Engineer: This site sets acidic side chains beside hydrophobic ones on a largely helical surface, so a binder has to cover greasy patches without burying unpaired charges. The target is a lysozyme inhibitor LprI-like N-terminal domain-containing protein from Xanthomonas, and the binder is a nanobody.

Target sequence: MLRPSYDTCISAAAGVTPTMQDCIDTEYEYQDGRLNTVYKALMAKLGDAEKNALREQQRKWISDRDEQCFYDPDSGQAGRVDAAECRLDMTAKRADELEAR

Starting nanobody: QVQLVESGGGLVQAGGSLRLSCAASGLTFSDYHNGWFRQAPGKEREFVAAIRRSGMILYADSVKGRFTISRDNSKNTQYLQMNSLKPEDTAVYYCAAGEFGRIISVKSIQYWGQGTQVTVSS

Predicted starting complex, target first:
């Protein structure tokens, strides 16, 4: 889940694109770090076959995220922050999913 | 069953204003990224405005400063206030909702309304 401080940050940005991007970048750093932490902890518990399966799942997940949350340069500033939050949302959700295992 | 029902379209003189409404049943707007798209004759459906689930508000460059999107969660309804209308804004306007992905991409939209016509005369 995204932290409550992210919601506060977005609300305070009042639609100002650079400020919204700063909110996204800060939360992404946290959620990406959280995902890496949960992934490493899960890998440490798994046998070799399960490690390989999780590695393949994570590679596919990264590919799916990058495709689904692609930033089209022709979509302007709205497209940039839309794609960035798409990537943030998927990263936080993946951390939740791996944490529940 | 999910339904999105638009209202508020019509004919207006250039420089005028209209307010579109979209009431949802079968889903709760605050759980979704939601927004408005439009389609002019002979053109592709294009993004207009959105509220992402986070509360992030997005506008197409062509409407920024003239249109305002809002949402009333108690009525499960979103609105598009359209001011300073131009003949180029003439289109069918569609209410949209998506659970995942980019709200500006038509491919990410799970639910569409039936559309409401907006015609701006010069």

Where do they meet?

Analyst: All structures and effects here are computed by comparing modelled complexes, and none is measured. Numbering is sequential along each chain, with no antibody scheme. In CDR2, R52 forms salt bridges with target D82, E85 and D89, while M56 lies against target I10, M20, I24 and V81. CDR3 reaches target Q68 through F70 and the helix carrying D82.

Engineer: Call the best design so far the template. Every change is to the nanobody, beginning with Y59->F and R102->K. How does that trial rank?

Analyst: It ranks higher and becomes the template. In CDR3, K102 keeps the arginine's packing against target C69, F70, D82, A83 and C86 and its hydrogen bond to the F70 backbone, but loses the bond to Q68. Position 59 only grazes target A78 either way. The contacts don't explain the gain, and neither change is tested alone.

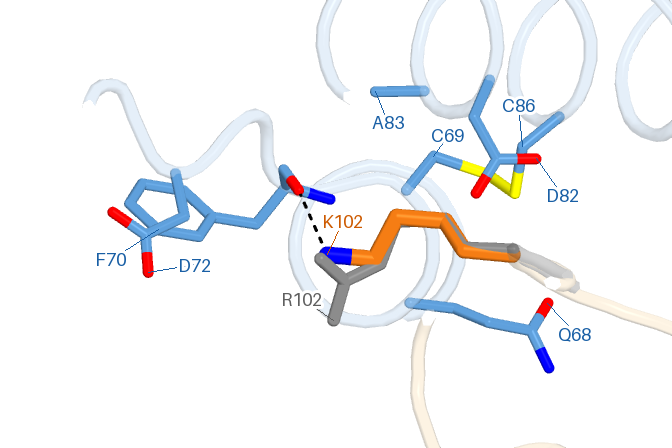
R102->K near target Q68, F70 and D82, with the old side chain gray, the new one orange and target residues blue. Only one of the repeated predictions is pictured each time, with dashes for its possible hydrogen bonds; the text counts only contacts that most of the models share.

Engineer: What about H33->K with M56->I?

Analyst: Predicted binding is far weaker, with no reliable pose, so the template stays. H33, in CDR1, only brushes target D89, but M56 covers the hydrophobic patch around target M20. A shorter, branched isoleucine may fit there less well than flexible methionine, though the lysine could also be responsible.

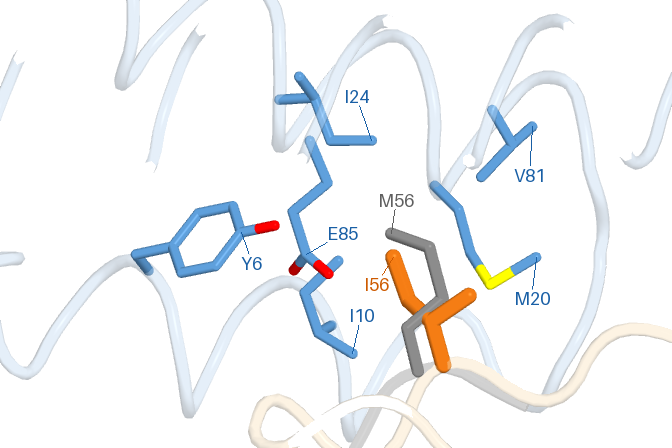
M56->I beside target I10, M20, I24 and V81.

Engineer: And I103->R by itself?

Analyst: This is expected to be a stronger binder, and it is carried forward. I103 offers target D82 a backbone hydrogen bond. R103 instead forms a salt bridge with D82, bonds to the target's F70 backbone and packs against C69, A83 and C86, largely taking over from the binder's K102. Arginine plausibly suits this spot because its stem can pack while its tip serves both an acid and a backbone carbonyl. Elsewhere, binder R53 gains a salt bridge with target D7, and binder F100 meets target L2 and D89.

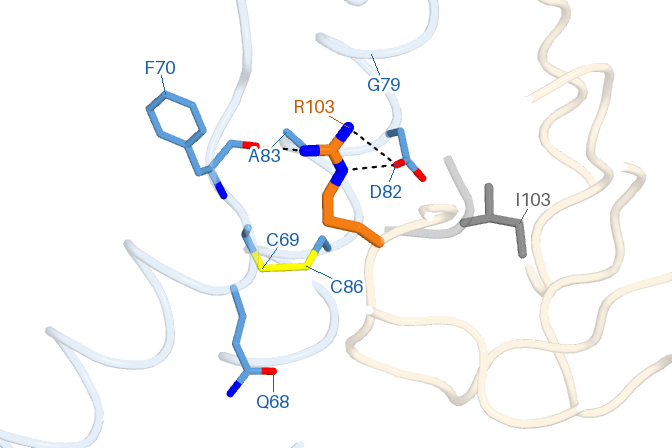
I103->R near target C69, F70, D82 and C86, with the old binder laid onto the new pose.

Engineer: How do G55->F and L58->E fare in CDR2?

Analyst: The pair ranks far lower, gives no dependable pose and is dropped. L58 rests on target A78 and D82, so glutamate would put like charges together. G55 just skims target I10, and a ring there might crowd the loop. Either could account for the result.

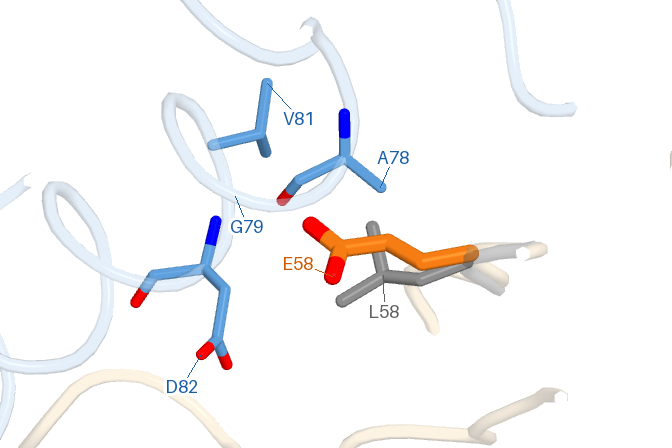
L58->E beside target A78 and D82, with the variant laid onto the earlier pose.

Engineer: Suppose L58->E comes with S54->N instead?

Analyst: That is predicted to weaken binding greatly, again without a trustworthy pose. In the template, S54 sits against target Y6 and I10 and hydrogen-bonds to E85, a space that may be tight for asparagine. Sharing E58 with the previous trial makes the glutamate a suspect, but doesn't isolate it.

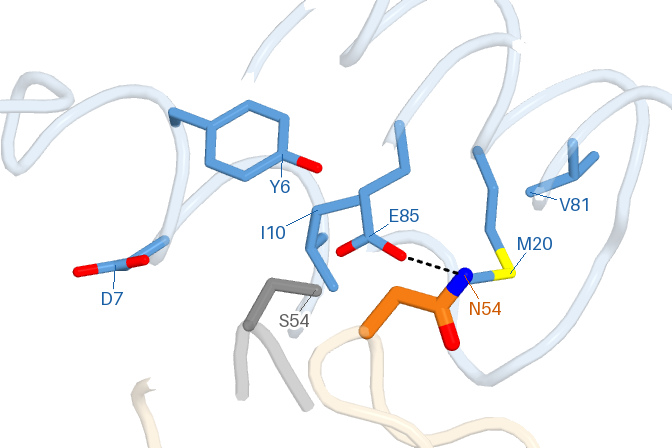
S54->N among target Y6, I10 and E85.

Engineer: What happens with I57->P and I104->M?

Analyst: Predicted binding is stronger, and both join the template. I57 has no consistent target contact, whereas P57 packs against target G15 and may also stiffen CDR2. M104 keeps the backbone hydrogen bond to target D82 but loses the isoleucine's packing there. The credit can't be divided between them.

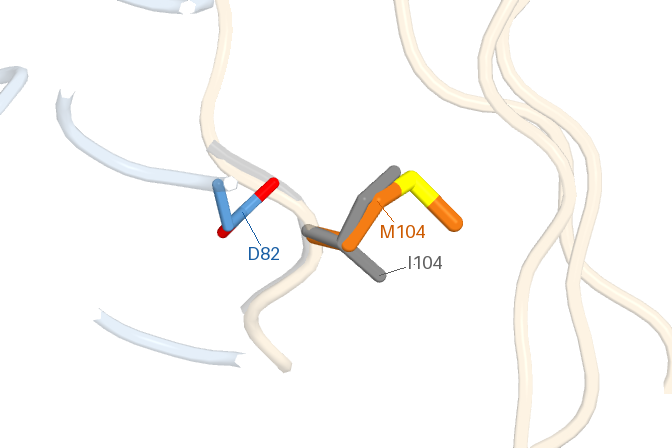
I104->M next to target D82.

Engineer: R103->K keeps the positive charge. What does it do?

Analyst: It ranks far worse, with no convincing pose, so R103 stays. Charge alone appears insufficient. Arginine's broad, flat tip can donate hydrogen bonds in several directions, and the shorter lysine may be unable to engage target D82 and the F70 backbone together.

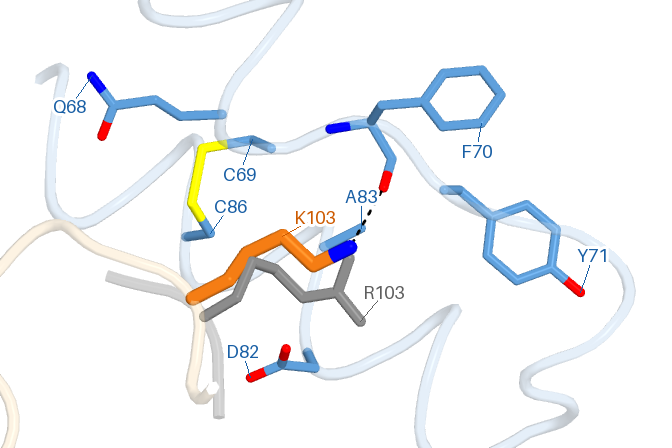
R103->K near target C69, F70, D82 and C86.

Engineer: And R103->K together with R52->Y?

Analyst: This variant is expected to be a much weaker binder. Here K103 does reach the target's F70 backbone, but lacks the salt bridge with D82. Y52 hydrogen-bonds to target D82 in place of the arginine's salt bridges across D82, E85 and D89. Binder E99 gains a salt bridge with target K93, while P57 leaves target G15. Poorer pairing of the acids is a likely cost, though K103 alone already ranks far lower.

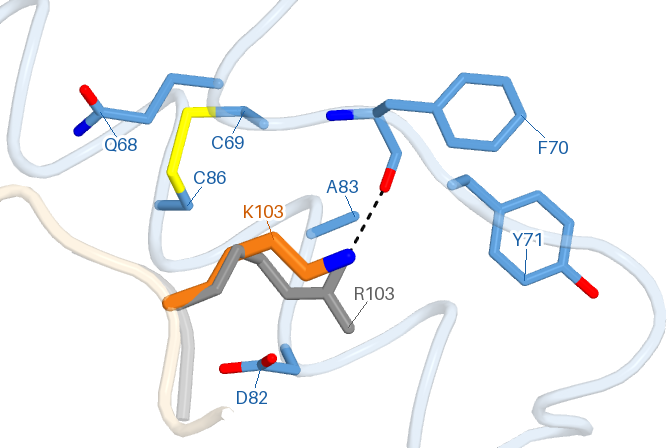
R103->K, from the variant also carrying R52->Y, near target F70, D82 and C86.

Engineer: What does P57->E do?

Analyst: It ranks lower, so proline remains. E57 gives up the packing on target G15 and only grazes M20, and binder S54 loses contact with target I10. That supports a role for proline, although glutamate may simply be unwelcome beside a hydrophobic patch.

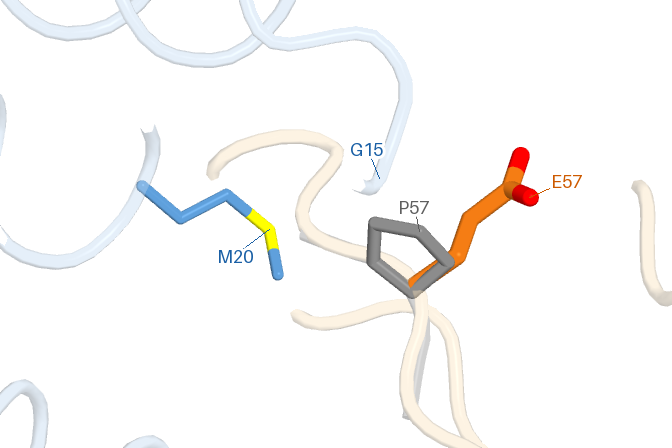
P57->E near target G15 and M20.

Engineer: In CDR3, what about G101->D with K102->R?

Analyst: Predicted binding is much weaker, and the pose is uncertain. G101 lies close to target Q68, C86, D89 and M90, so aspartate could bring both crowding and repulsion from D89. K102 now packs against and hydrogen-bonds to target Q68. Restoring the original arginine might disturb that, but the effects aren't separated.

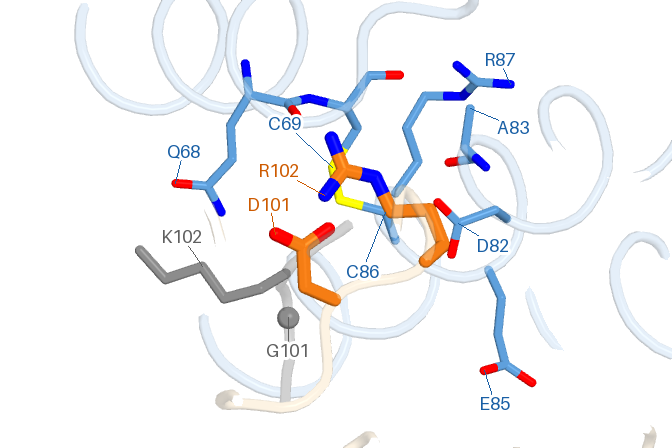
G101->D and K102->R near target Q68, D82 and C86, with the variant laid onto the earlier pose.

Engineer: How about F100->R and K102->H?

Analyst: The trial ranks far lower and yields no reliable pose. F100 packs against target L2 and D89, and arginine trades that ring for a charge in the neighborhood of target K93. Histidine may lack the lysine's reach toward target Q68. Neither can be singled out.

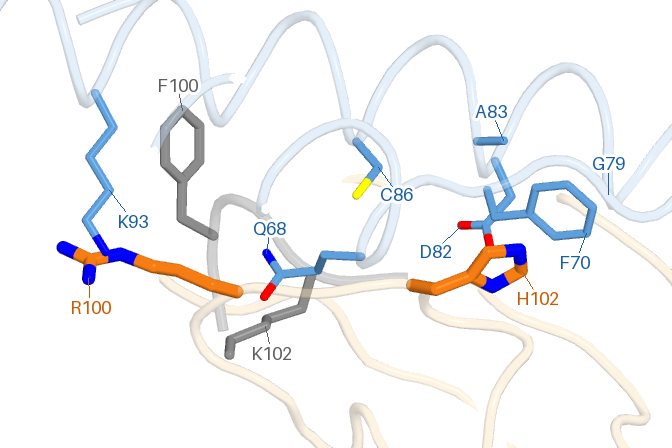
F100->R and K102->H near target Q68, C86 and K93, with the variant laid onto the earlier pose.

Engineer: What comes of S30->E with S54->A?

Analyst: They are predicted to weaken binding sharply. Position 30, in CDR1, has no lasting target contact either way. A54 packs against target D7 and I10 but has no hydroxyl for E85. Binder R53 switches from target D7 to D89, binder H33 loses a hydrogen bond to D89, and binder F100 leaves target L2. The missing hydroxyl is a plausible cause, but extra negative charge near an acidic site could also matter.

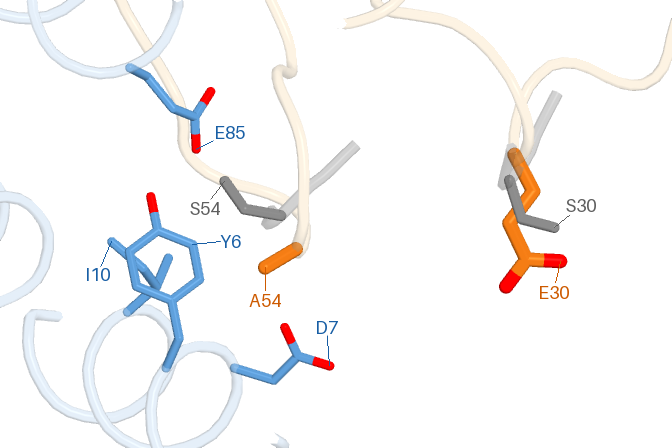
S54->A and S30->E, shown with target Y6, D7, I10 and E85.

Engineer: And G55->I with R103->W?

Analyst: These rank far worse, with no dependable pose. Tryptophan cannot replace the salt bridge to target D82, which fits the lysine results at 103. Isoleucine also adds bulk near target I10, so that change may contribute.

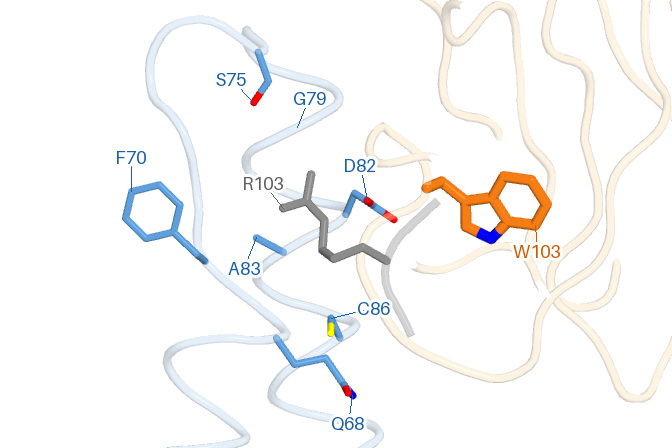
R103->W near target F70, D82 and C86, with the variant laid onto the earlier pose.

Engineer: How does G101->T do alone?

Analyst: It is expected to be a weaker binder. T101 adds a backbone hydrogen bond to target Q68 and packs against D89, M90 and K93. However, binder H33, R53 and S54 lose their respective contacts with target D89, D7 and I10. Filling this gap seems to shift the rest of the interface.

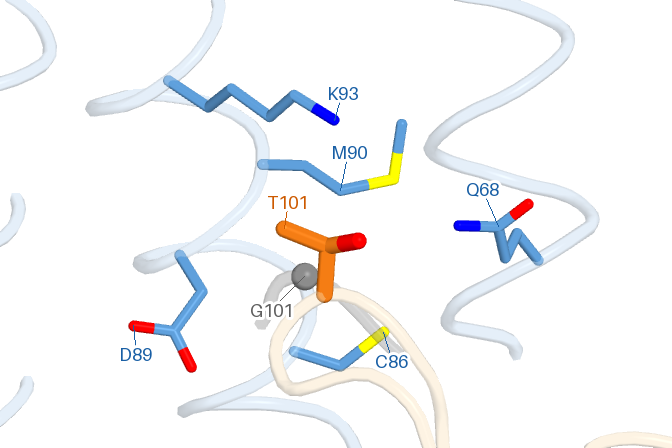
G101->T among target Q68, D89, M90 and K93.

Engineer: And G101->Y?

Analyst: That ranks much lower. Y101 packs against target D89 and K93, while binder F100 loses target L2. The larger side chain costs more than threonine, suggesting limited room or a loop shape that needs glycine.

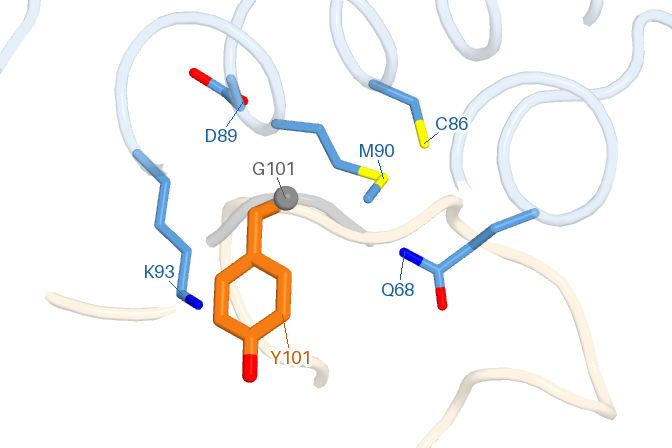
G101->Y among target Q68, D89, M90 and K93.

Engineer: What about R53->K with L58->G?

Analyst: Predicted binding is far weaker, and no reliable pose emerges. Lysine might not reproduce the salt bridge from R53 to target D7, and glycine removes the packing on target A78 and D82. Every trial replacing L58 ranks far lower, but each includes another change.

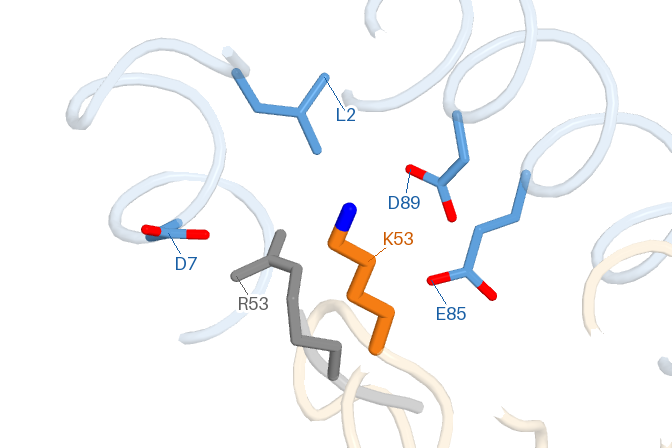
R53->K near target L2, D7, E85 and D89.

Engineer: Which design is best overall?

Analyst: The template carrying I57->P, Y59->F, R102->K, I103->R and I104->M. It ranks far higher than the start, and its interface is predicted with confidence.

Final nanobody: QVQLVESGGGLVQAGGSLRLSCAASGLTFSDYHNGWFRQAPGKEREFVAAIRRSGMPLFADSVKGRFTISRDNSKNTQYLQMNSLKPEDTAVYYCAAGEFGKRMSVKSIQYWGQGTQVTVSS

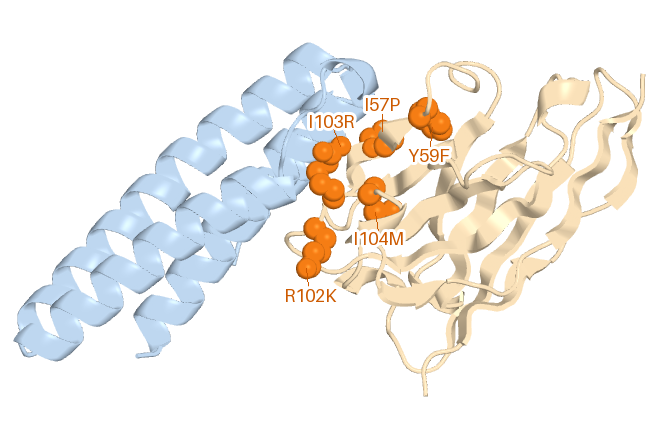
The whole final complex, with the target pale blue, the binder pale orange and side chains that differ from the start as orange spheres.

Engineer: So what does this target want from a binder?

Analyst: The predictions favor arginines facing its acids. The clearest case is binder R103, which pairs with target D82 while reaching the F70 backbone, and for which lysine is a poor substitute. Single changes also support glycine at binder position 101 and proline over glutamate at 57.

The remaining preferences rest on modelled contacts and paired changes. Binder R52 spans target D82, E85 and D89, R53 meets D7, and the small hydroxyl of S54 serves E85. Binder M56, L58 and F100 supply nonpolar packing around target M20, A78 and L2 respectively, while binder K102 engages target Q68. The predictions disfavor acidic side chains near the target's acids, the loss of that nonpolar packing, and bulk at binder position 101, even when it adds local contacts.